Side-chain swaps in a nanobody against a bacterial response regulatory domain

The target was a response regulatory domain-containing protein from bacteria.

Target sequence: MKRIIILNEDLETQMRMYLALSTRYKVEIAEDEAMLMRMIRRKKPRLIFLDGEYSGYAREGKSITKTVRKIKKKYNELHVIAVLNSHANKETNSDHVLYHPVNEKDVRDAVQSLLELSPLTF

Starting nanobody, numbered sequentially rather than by an antibody scheme: EVQLQASGGGLVQPGGSLRLSCAASGISISSYFLSWYRQAPGKQREVVATIINPRSTYYQDSVEGRFTISRDMAKNTVYLQMNSLKPEDTAVYFCNAVRLGAIILEYWGQGTQVTVSS

Backbone model:
């Protein structure tokens, strides 16, 4: 099964995303950015979720946008979905964006569009 | 050793009710989120209901309002009360326990058959 890693600190969001994905994908939870980066290197996921509410983004010089850029520079084949609180005009450079509160359908559809559909397949 | 023992399935007429039980041993259910899944013939297994705690539950749209997931901490047991049953609820039902974290622990019970027909 294709592997998905979720960076998220909220148990209910983790539960909803796990339930949406776990029957088709190997889902794992990273509790902080250091754990996420280690898991990406070791487990080579096909897709990750980055939650904009992750507490590490409140520090000076940190942001979801910088994290996405760092990840895509080193792992250009890795799909990144950002999960944000609002449609505020914020460029994340991610492959897709979802908004809180997430629901099962939107989570599943976003992942399927990135992992199960080829650009050349209709 | 961890066991999830599901029971309470059976044959029932449309509009009827059943209560499924899943008794856990080898784990404390307080540390897990608990789900009922179902699988109809030729279909993928799908989540029906999940409980983390009494205030945090999830229901599939097709069962919301008809099914209730609950737990009894003293008996280490999770329940699925199924009311207003329809033929489309016919499936094998499985209980599932998951603890999320850096290492995900997941356990499955044996299935119990629910058949809704005239």
């Amino acid at each position: 099964m294709k592997r998905i890693i979720i960076l998220n600190e909220d148990l209910e969001t983790q539960m909803r995303m796990y339930l949406a994905l776990s029957t088709r994908y190997k889902v794992e939870i990273a509790e902080d950015e250091a754990m996420l980066m280690r898991m990406i290197r070791r487990k080579k996921p096909r897709l990750i979720f980055l939650d904009g509410e992750y507490s590490g983004y409140a520090r000076e010089g940190k942001s979801i946008t910088k994290t996405v850029r760092k990840i895509k520079k080193k792992y250009n084949e890795l799909h990144v979905i950002a999960v944000l609180n609002s449609h505020a005009n914020k460029e994340t450079n991610s492959d897709h964006v979802l908004y809180h509160p997430v629901n099962e359908k939107d989570v599943r559809d976003a992942v399927q569009s990135l992992l199960e559909l080829s650009p050349l397949t209709f | 050793e961890v066991q999830l023992q599901a029971s309470g399935g059976g044959l029932v007429q449309p509009g009827g009710s059943l209560r499924l039980s899943c008794a856990a041993s080898g784990i404390s259910i307080s540390s897990y989120f608990l789900s009922w899944y179902r699988q109809a013939p030729g279909k993928q297994r799908e989540v029906v209901a999940t409980i983390i705690n009494p205030r945090s539950t999830y229901y599939q749209d097709s069962v919301e309002g008809r099914f209730t997931i609950s737990r009894d901490m003293a008996k280490n047991t999770v329940y699925l009360q199924m009311n207003s049953l329809k033929p489309e609820d016919t499936a094998v039902y499985f209980c599932n326990a998951v603890r999320l974290g850096a290492i995900i622990l997941e356990y499955w019970g044996q299935g119990t058959q629910v058949t809704v027909s005239s």

All structures and binding outcomes here were computed, not measured.

The first candidate made Phe33Leu + Arg55Tyr + Leu100Arg in the starting nanobody, which served as the template. Binder Phe33 had rested on target Met15, and binder Leu100 on target Gln14, Met15 and Tyr18, while Arg55 had no steady partner. With these swaps in place, the target was predicted to be engaged worse than by the template. No reliable bound pose emerged. Shrinking one greasy side chain and putting a charge on another may have spoiled the fit around target Met15.

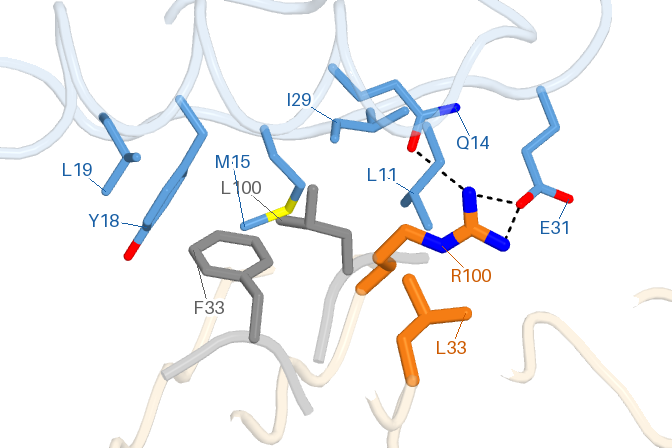
Leu100Arg and Phe33Leu near target Gln14, Met15 and Tyr18, with old side chains gray, new ones orange and target residues blue. Here and below, any dashes link polar atoms that lie close in one sampled model; only those that persist from model to model count as bonds in the text.

Next, Tyr58Phe removed the hydroxyl from a CDR2 residue that had hydrogen-bonded to target Glu104. If tested, it was expected to come out level with the template, and it was not kept. The phenylalanine only grazed target Arg16, Leu19 and Glu104, so that hydrogen bond apparently contributed little.

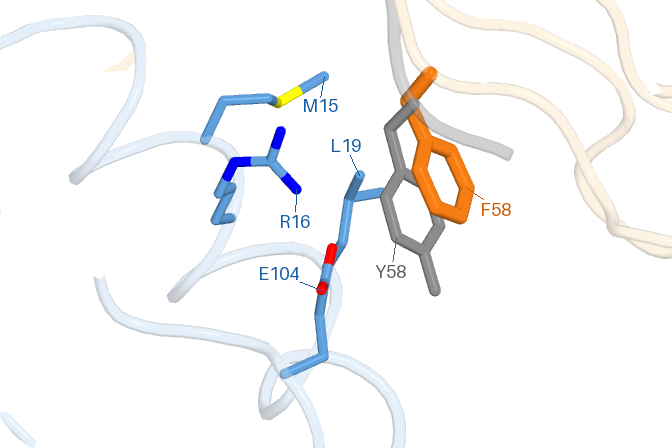
Tyr58Phe beside target Arg16, Leu19 and Glu104.

In Phe33Ile + Ala102Met + Ile104Leu, the Met15 contact changed along with two CDR3 residues. Binder Ala102 had brushed target Ile29, Glu31 and Met35, and binder Ile104 had leaned on target Tyr18. The predictions made this a loss for binding. The complex could not be placed with confidence. All three swaps stayed hydrophobic, which suggested that shape mattered too.

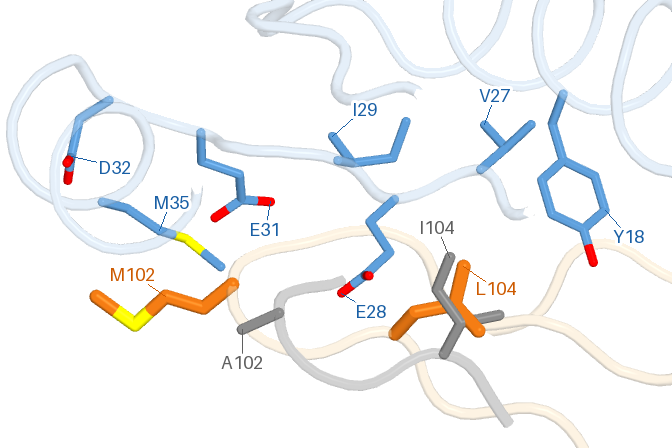
Ala102Met and Ile104Leu with target Tyr18, Ile29, Glu31 and Met35.

Phe33Trp, on its own, enlarged the CDR1 ring lying against target Met15. With it, the binder was predicted to rank below the template. There was no dependable pose, perhaps because a site fitted to phenylalanine could not accommodate the larger indole.

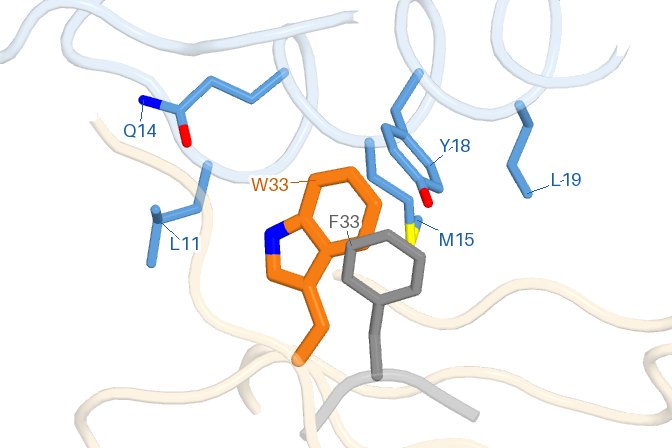
Phe33Trp among target Leu11, Met15, Tyr18 and Leu19.

Ile104Tyr put an aromatic ring where the binder's isoleucine had packed against target Tyr18. The modelled target was engaged worse than by the template, and the binding arrangement became uncertain. Two tyrosines can stack, but this spot seemingly suited the compact, branched isoleucine better.

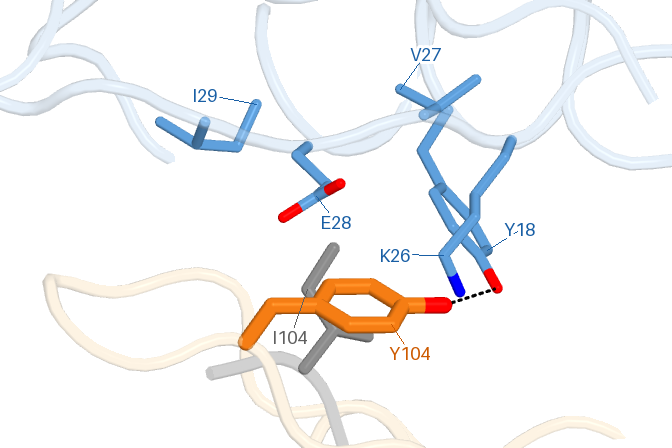
Ile104Tyr near target Tyr18, Val27 and Ile29.

Ser28Leu + Ala102Pro + Glu106Asp followed. Binder Ser28 had no lasting contact, Ala102 had skimmed target Ile29, Glu31 and Met35, and Glu106 had hydrogen-bonded to target Tyr18. This candidate was expected to come out far ahead of the template, and it became the new one. Binder Pro102 packed on target Glu31 and Met35, Asp106 kept the hydrogen bond, and Leu28 stayed clear of the target. Binder Tyr58 also gained packing against target Glu104. CDR3 may have seated more snugly, but no single swap could be credited.

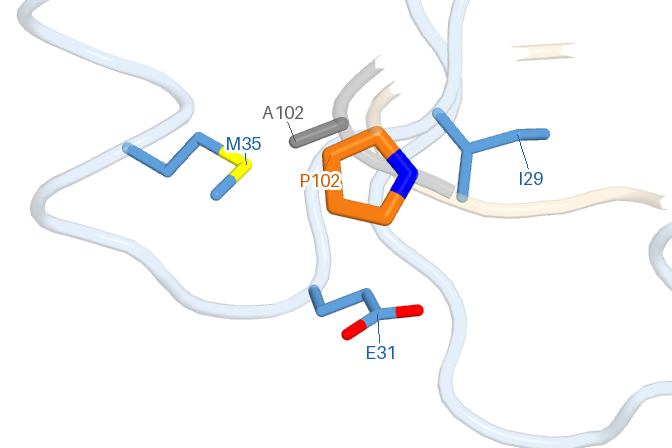
Ala102Pro facing target Ile29, Glu31 and Met35.

Ser56Val + Pro102Glu + Asp106Thr altered the binder's hydrogen-bond partners for target Glu12 and Tyr18, at 56 and 106 respectively, and its proline on target Glu31 and Met35. By the predictions, this was a large loss for binding. No convincing pose remained. Valine has no hydroxyl to offer, and the new glutamate could have been repelled by target Glu31.

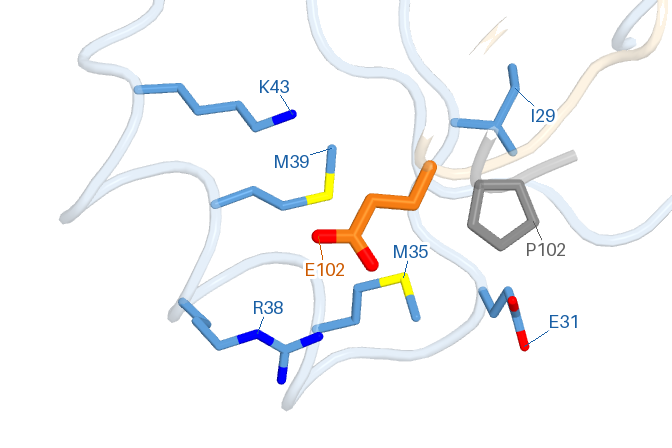
Pro102Glu with target Glu31, Met35 and Arg38.

In Ser31Asp + Tyr32Phe + Ile52Leu, only binder Ile52 had held a steady contact, packing on target Glu12. With these swaps, the binder was predicted to rank above the template, and all three were carried forward. Leu52 reached both target Leu11 and Glu12, while binder Asp31 and Phe32 found no regular partner. Binder Phe33 gained target Leu19, and binder Tyr58 traded its packing on target Glu104 for packing on Met15 and a hydrogen bond to Glu12. Leucine's different branching plausibly helped CDR2 settle against the helix, though the CDR1 swaps may have contributed.

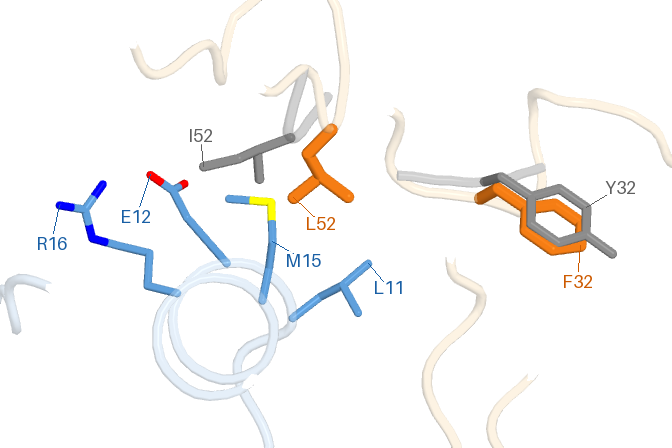
Ile52Leu and Tyr32Phe, with target Leu11, Glu12, Met15 and Arg16.

Then came Phe33Met + Ser56Lys + Gly101Ile. Binder Phe33 by now covered target Met15, Tyr18 and Leu19, Ser56 bonded to target Glu12, and Gly101 lightly touched target Ile29. With these in place, the target was predicted to be engaged far worse than by the template. No trustworthy pose was found. Lysine complemented Glu12 in charge, but its length, the missing ring or crowding at the former glycine could have outweighed that.

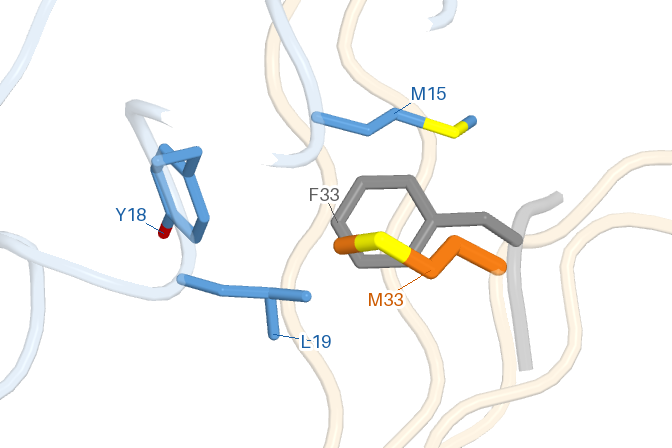
Phe33Met beside target Met15, Tyr18 and Leu19.

Ser56Asp changed only the CDR2 serine that hydrogen-bonded to target Glu12. If tested, it was expected to finish behind the template. The aspartate sat close to that glutamate, and binder Leu52 lost its packing there. Replacing a hydrogen-bond donor with a like charge probably pushed the loop away.

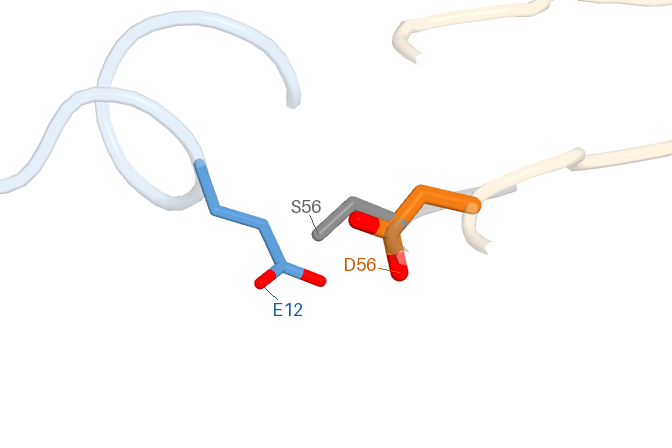
Ser56Asp next to target Glu12.

Pro102Ala restored the binder's original residue where proline had packed on target Glu31 and Met35. In the predictions this was a non-event for binding, and proline stayed. Alanine kept both contacts and added a backbone hydrogen bond to Glu31. Either small residue seemed adequate, so proline alone was unlikely to explain the earlier large gain.

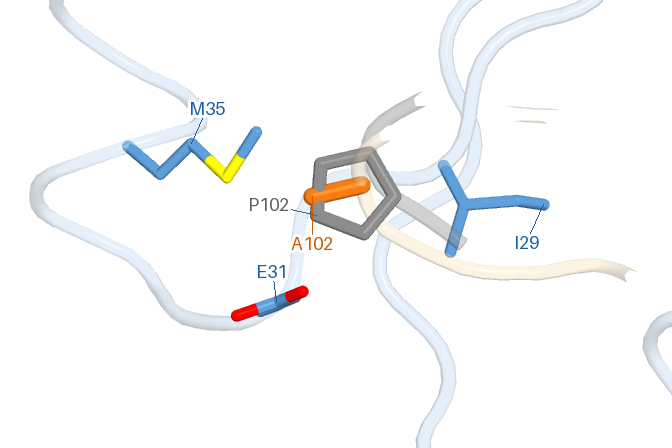
Pro102Ala with target Ile29, Glu31 and Met35.

Phe33Tyr + Tyr58Leu + Ile104Arg spanned all three loops. Binder Phe33 had lain on target Met15, Tyr18 and Leu19, and Ile104 on target Tyr18. Binder Tyr58 had bonded to target Glu12 and packed on it, Met15 and Arg16. This binder was predicted to rank far below the template, with no well-defined pose. Adding a hydroxyl and a charge to largely nonpolar contacts was a plausible cause, as was losing the ring at 58.

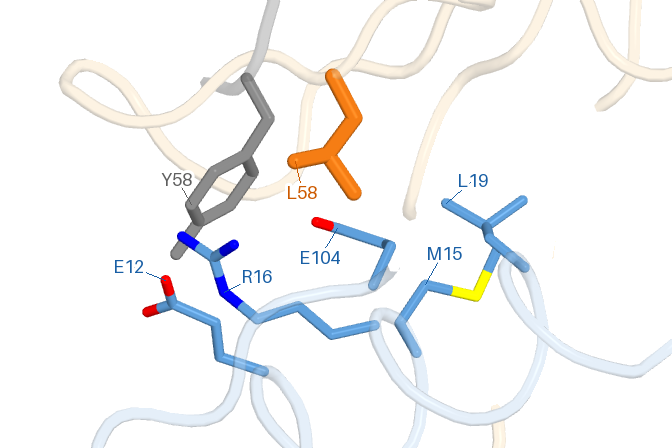
Tyr58Leu near target Glu12, Met15 and Arg16.

Leu52Tyr + Tyr58Asn + Asp106Asn replaced the binder's leucine on target Leu11 and Glu12, its tyrosine across target Glu12, Met15 and Arg16, and its aspartate bonded to target Tyr18. The modelled target was engaged worse than by the template. Binder Tyr52 retained only Leu11, Asn58 hydrogen-bonded to target Arg16 and Glu104, and Asn106 still bonded to Tyr18. The new polar contacts apparently did not repay the lost packing.

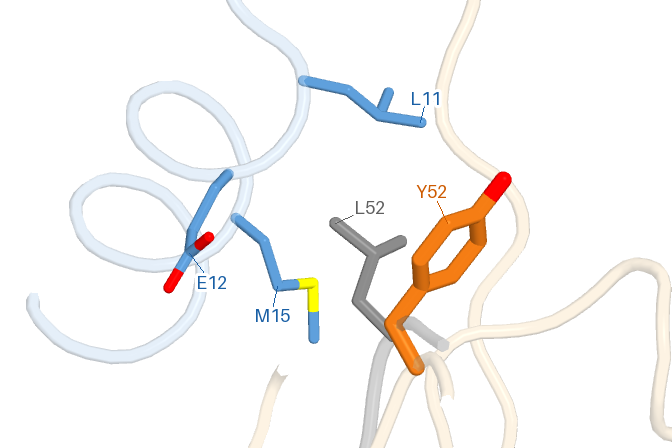
Leu52Tyr beside target Leu11, Glu12 and Met15.

Leu52Phe + Asn53Gly + Asp106Glu changed the same leucine and aspartate, plus a binder asparagine without a steady partner. It was expected to come out behind the template. Binder Phe52 packed on target Glu12 and Met15, Gly53 had no stable contact, and Glu106 kept the bond to target Tyr18. Binder Phe33 lost target Leu19, while binder Tyr58 gave up its Glu12 bond and Met15 packing and returned to target Glu104. A bulky ring at 52 may have displaced its neighbors, or glycine may have loosened the loop.

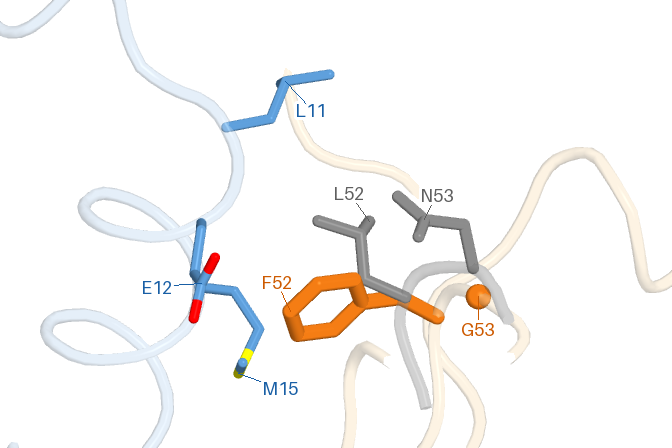
Leu52Phe and Asn53Gly near target Leu11, Glu12 and Met15.

Phe33Met + Thr50Leu + Ser56Arg involved the binder's ring on target Met15, Tyr18 and Leu19, its threonine on Met15 and Leu19, and its serine bonded to target Glu12. The computed result was a large loss for binding, without a credible pose. Longer side chains at 50 and 56 might have crowded the helix, though the missing ring was an equally reasonable suspect.

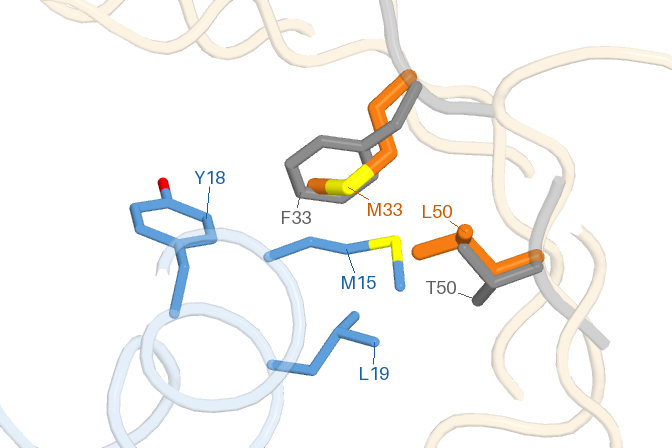
Phe33Met and Thr50Leu with target Met15, Tyr18 and Leu19.

Leu34Pro changed a CDR1 residue that had no steady contact with the target. With it, the binder was predicted to rank above the template, and the swap was kept. The proline made no steady contact either, but others shifted. Binder Phe33 moved from target Leu19 to Leu11, binder Leu52 from target Leu11 to Arg16, and framework Val47 picked up target Leu19. Binder Tyr58 lost its bond to target Glu12. Proline may have acted by reshaping the backbone, though these exchanges did not clearly explain the gain.

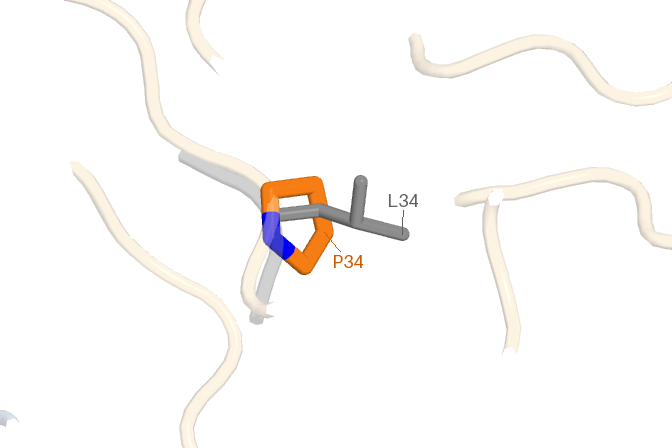
Leu34Pro, with no target residue close enough to be drawn.

That candidate was the best overall, predicted to bind far better than the start and with a confidently modelled interface. It carried Ser28Leu + Ser31Asp + Tyr32Phe + Leu34Pro + Ile52Leu + Ala102Pro + Glu106Asp.

Final sequence: EVQLQASGGGLVQPGGSLRLSCAASGILISDFFPSWYRQAPGKQREVVATILNPRSTYYQDSVEGRFTISRDMAKNTVYLQMNSLKPEDTAVYFCNAVRLGPIILDYWGQGTQVTVSS

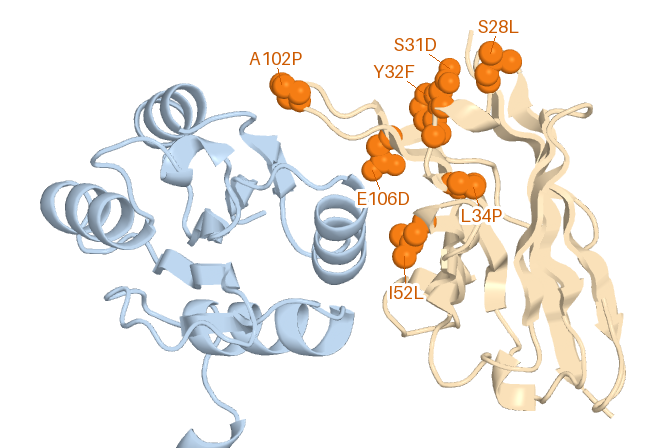
The whole final complex, with the target pale blue, the binder pale orange and side chains that differ from the start as orange spheres.

For this target, the predictions favored closely fitted, mostly nonpolar cover over its helical Leu11, Met15, Tyr18 and Leu19. The binder supplied that with Phe33, Val47, Thr50, Leu52, Val98, Leu100 and Ile104. Every candidate that replaced Phe33 or Ile104 lost its pose, although only tryptophan and tyrosine, respectively, were tried alone.

Around that core, the predictions favored small neutral donors, binder Ser56 and Asn53, toward target Glu12, and a hydrogen-bonding residue such as binder Asp106 toward target Tyr18. Binder position 58 did well with an aromatic ring, its hydroxyl dispensable when tried, and position 102 with proline or alanine against target Glu31 and Met35. They argued against an acid facing target Glu12 and against extra bulk at binder positions 33 and 104. Less certainly, since these came only in combinations, they disfavored rings at binder position 52 and long charged side chains at 56, 100, 102 or 104.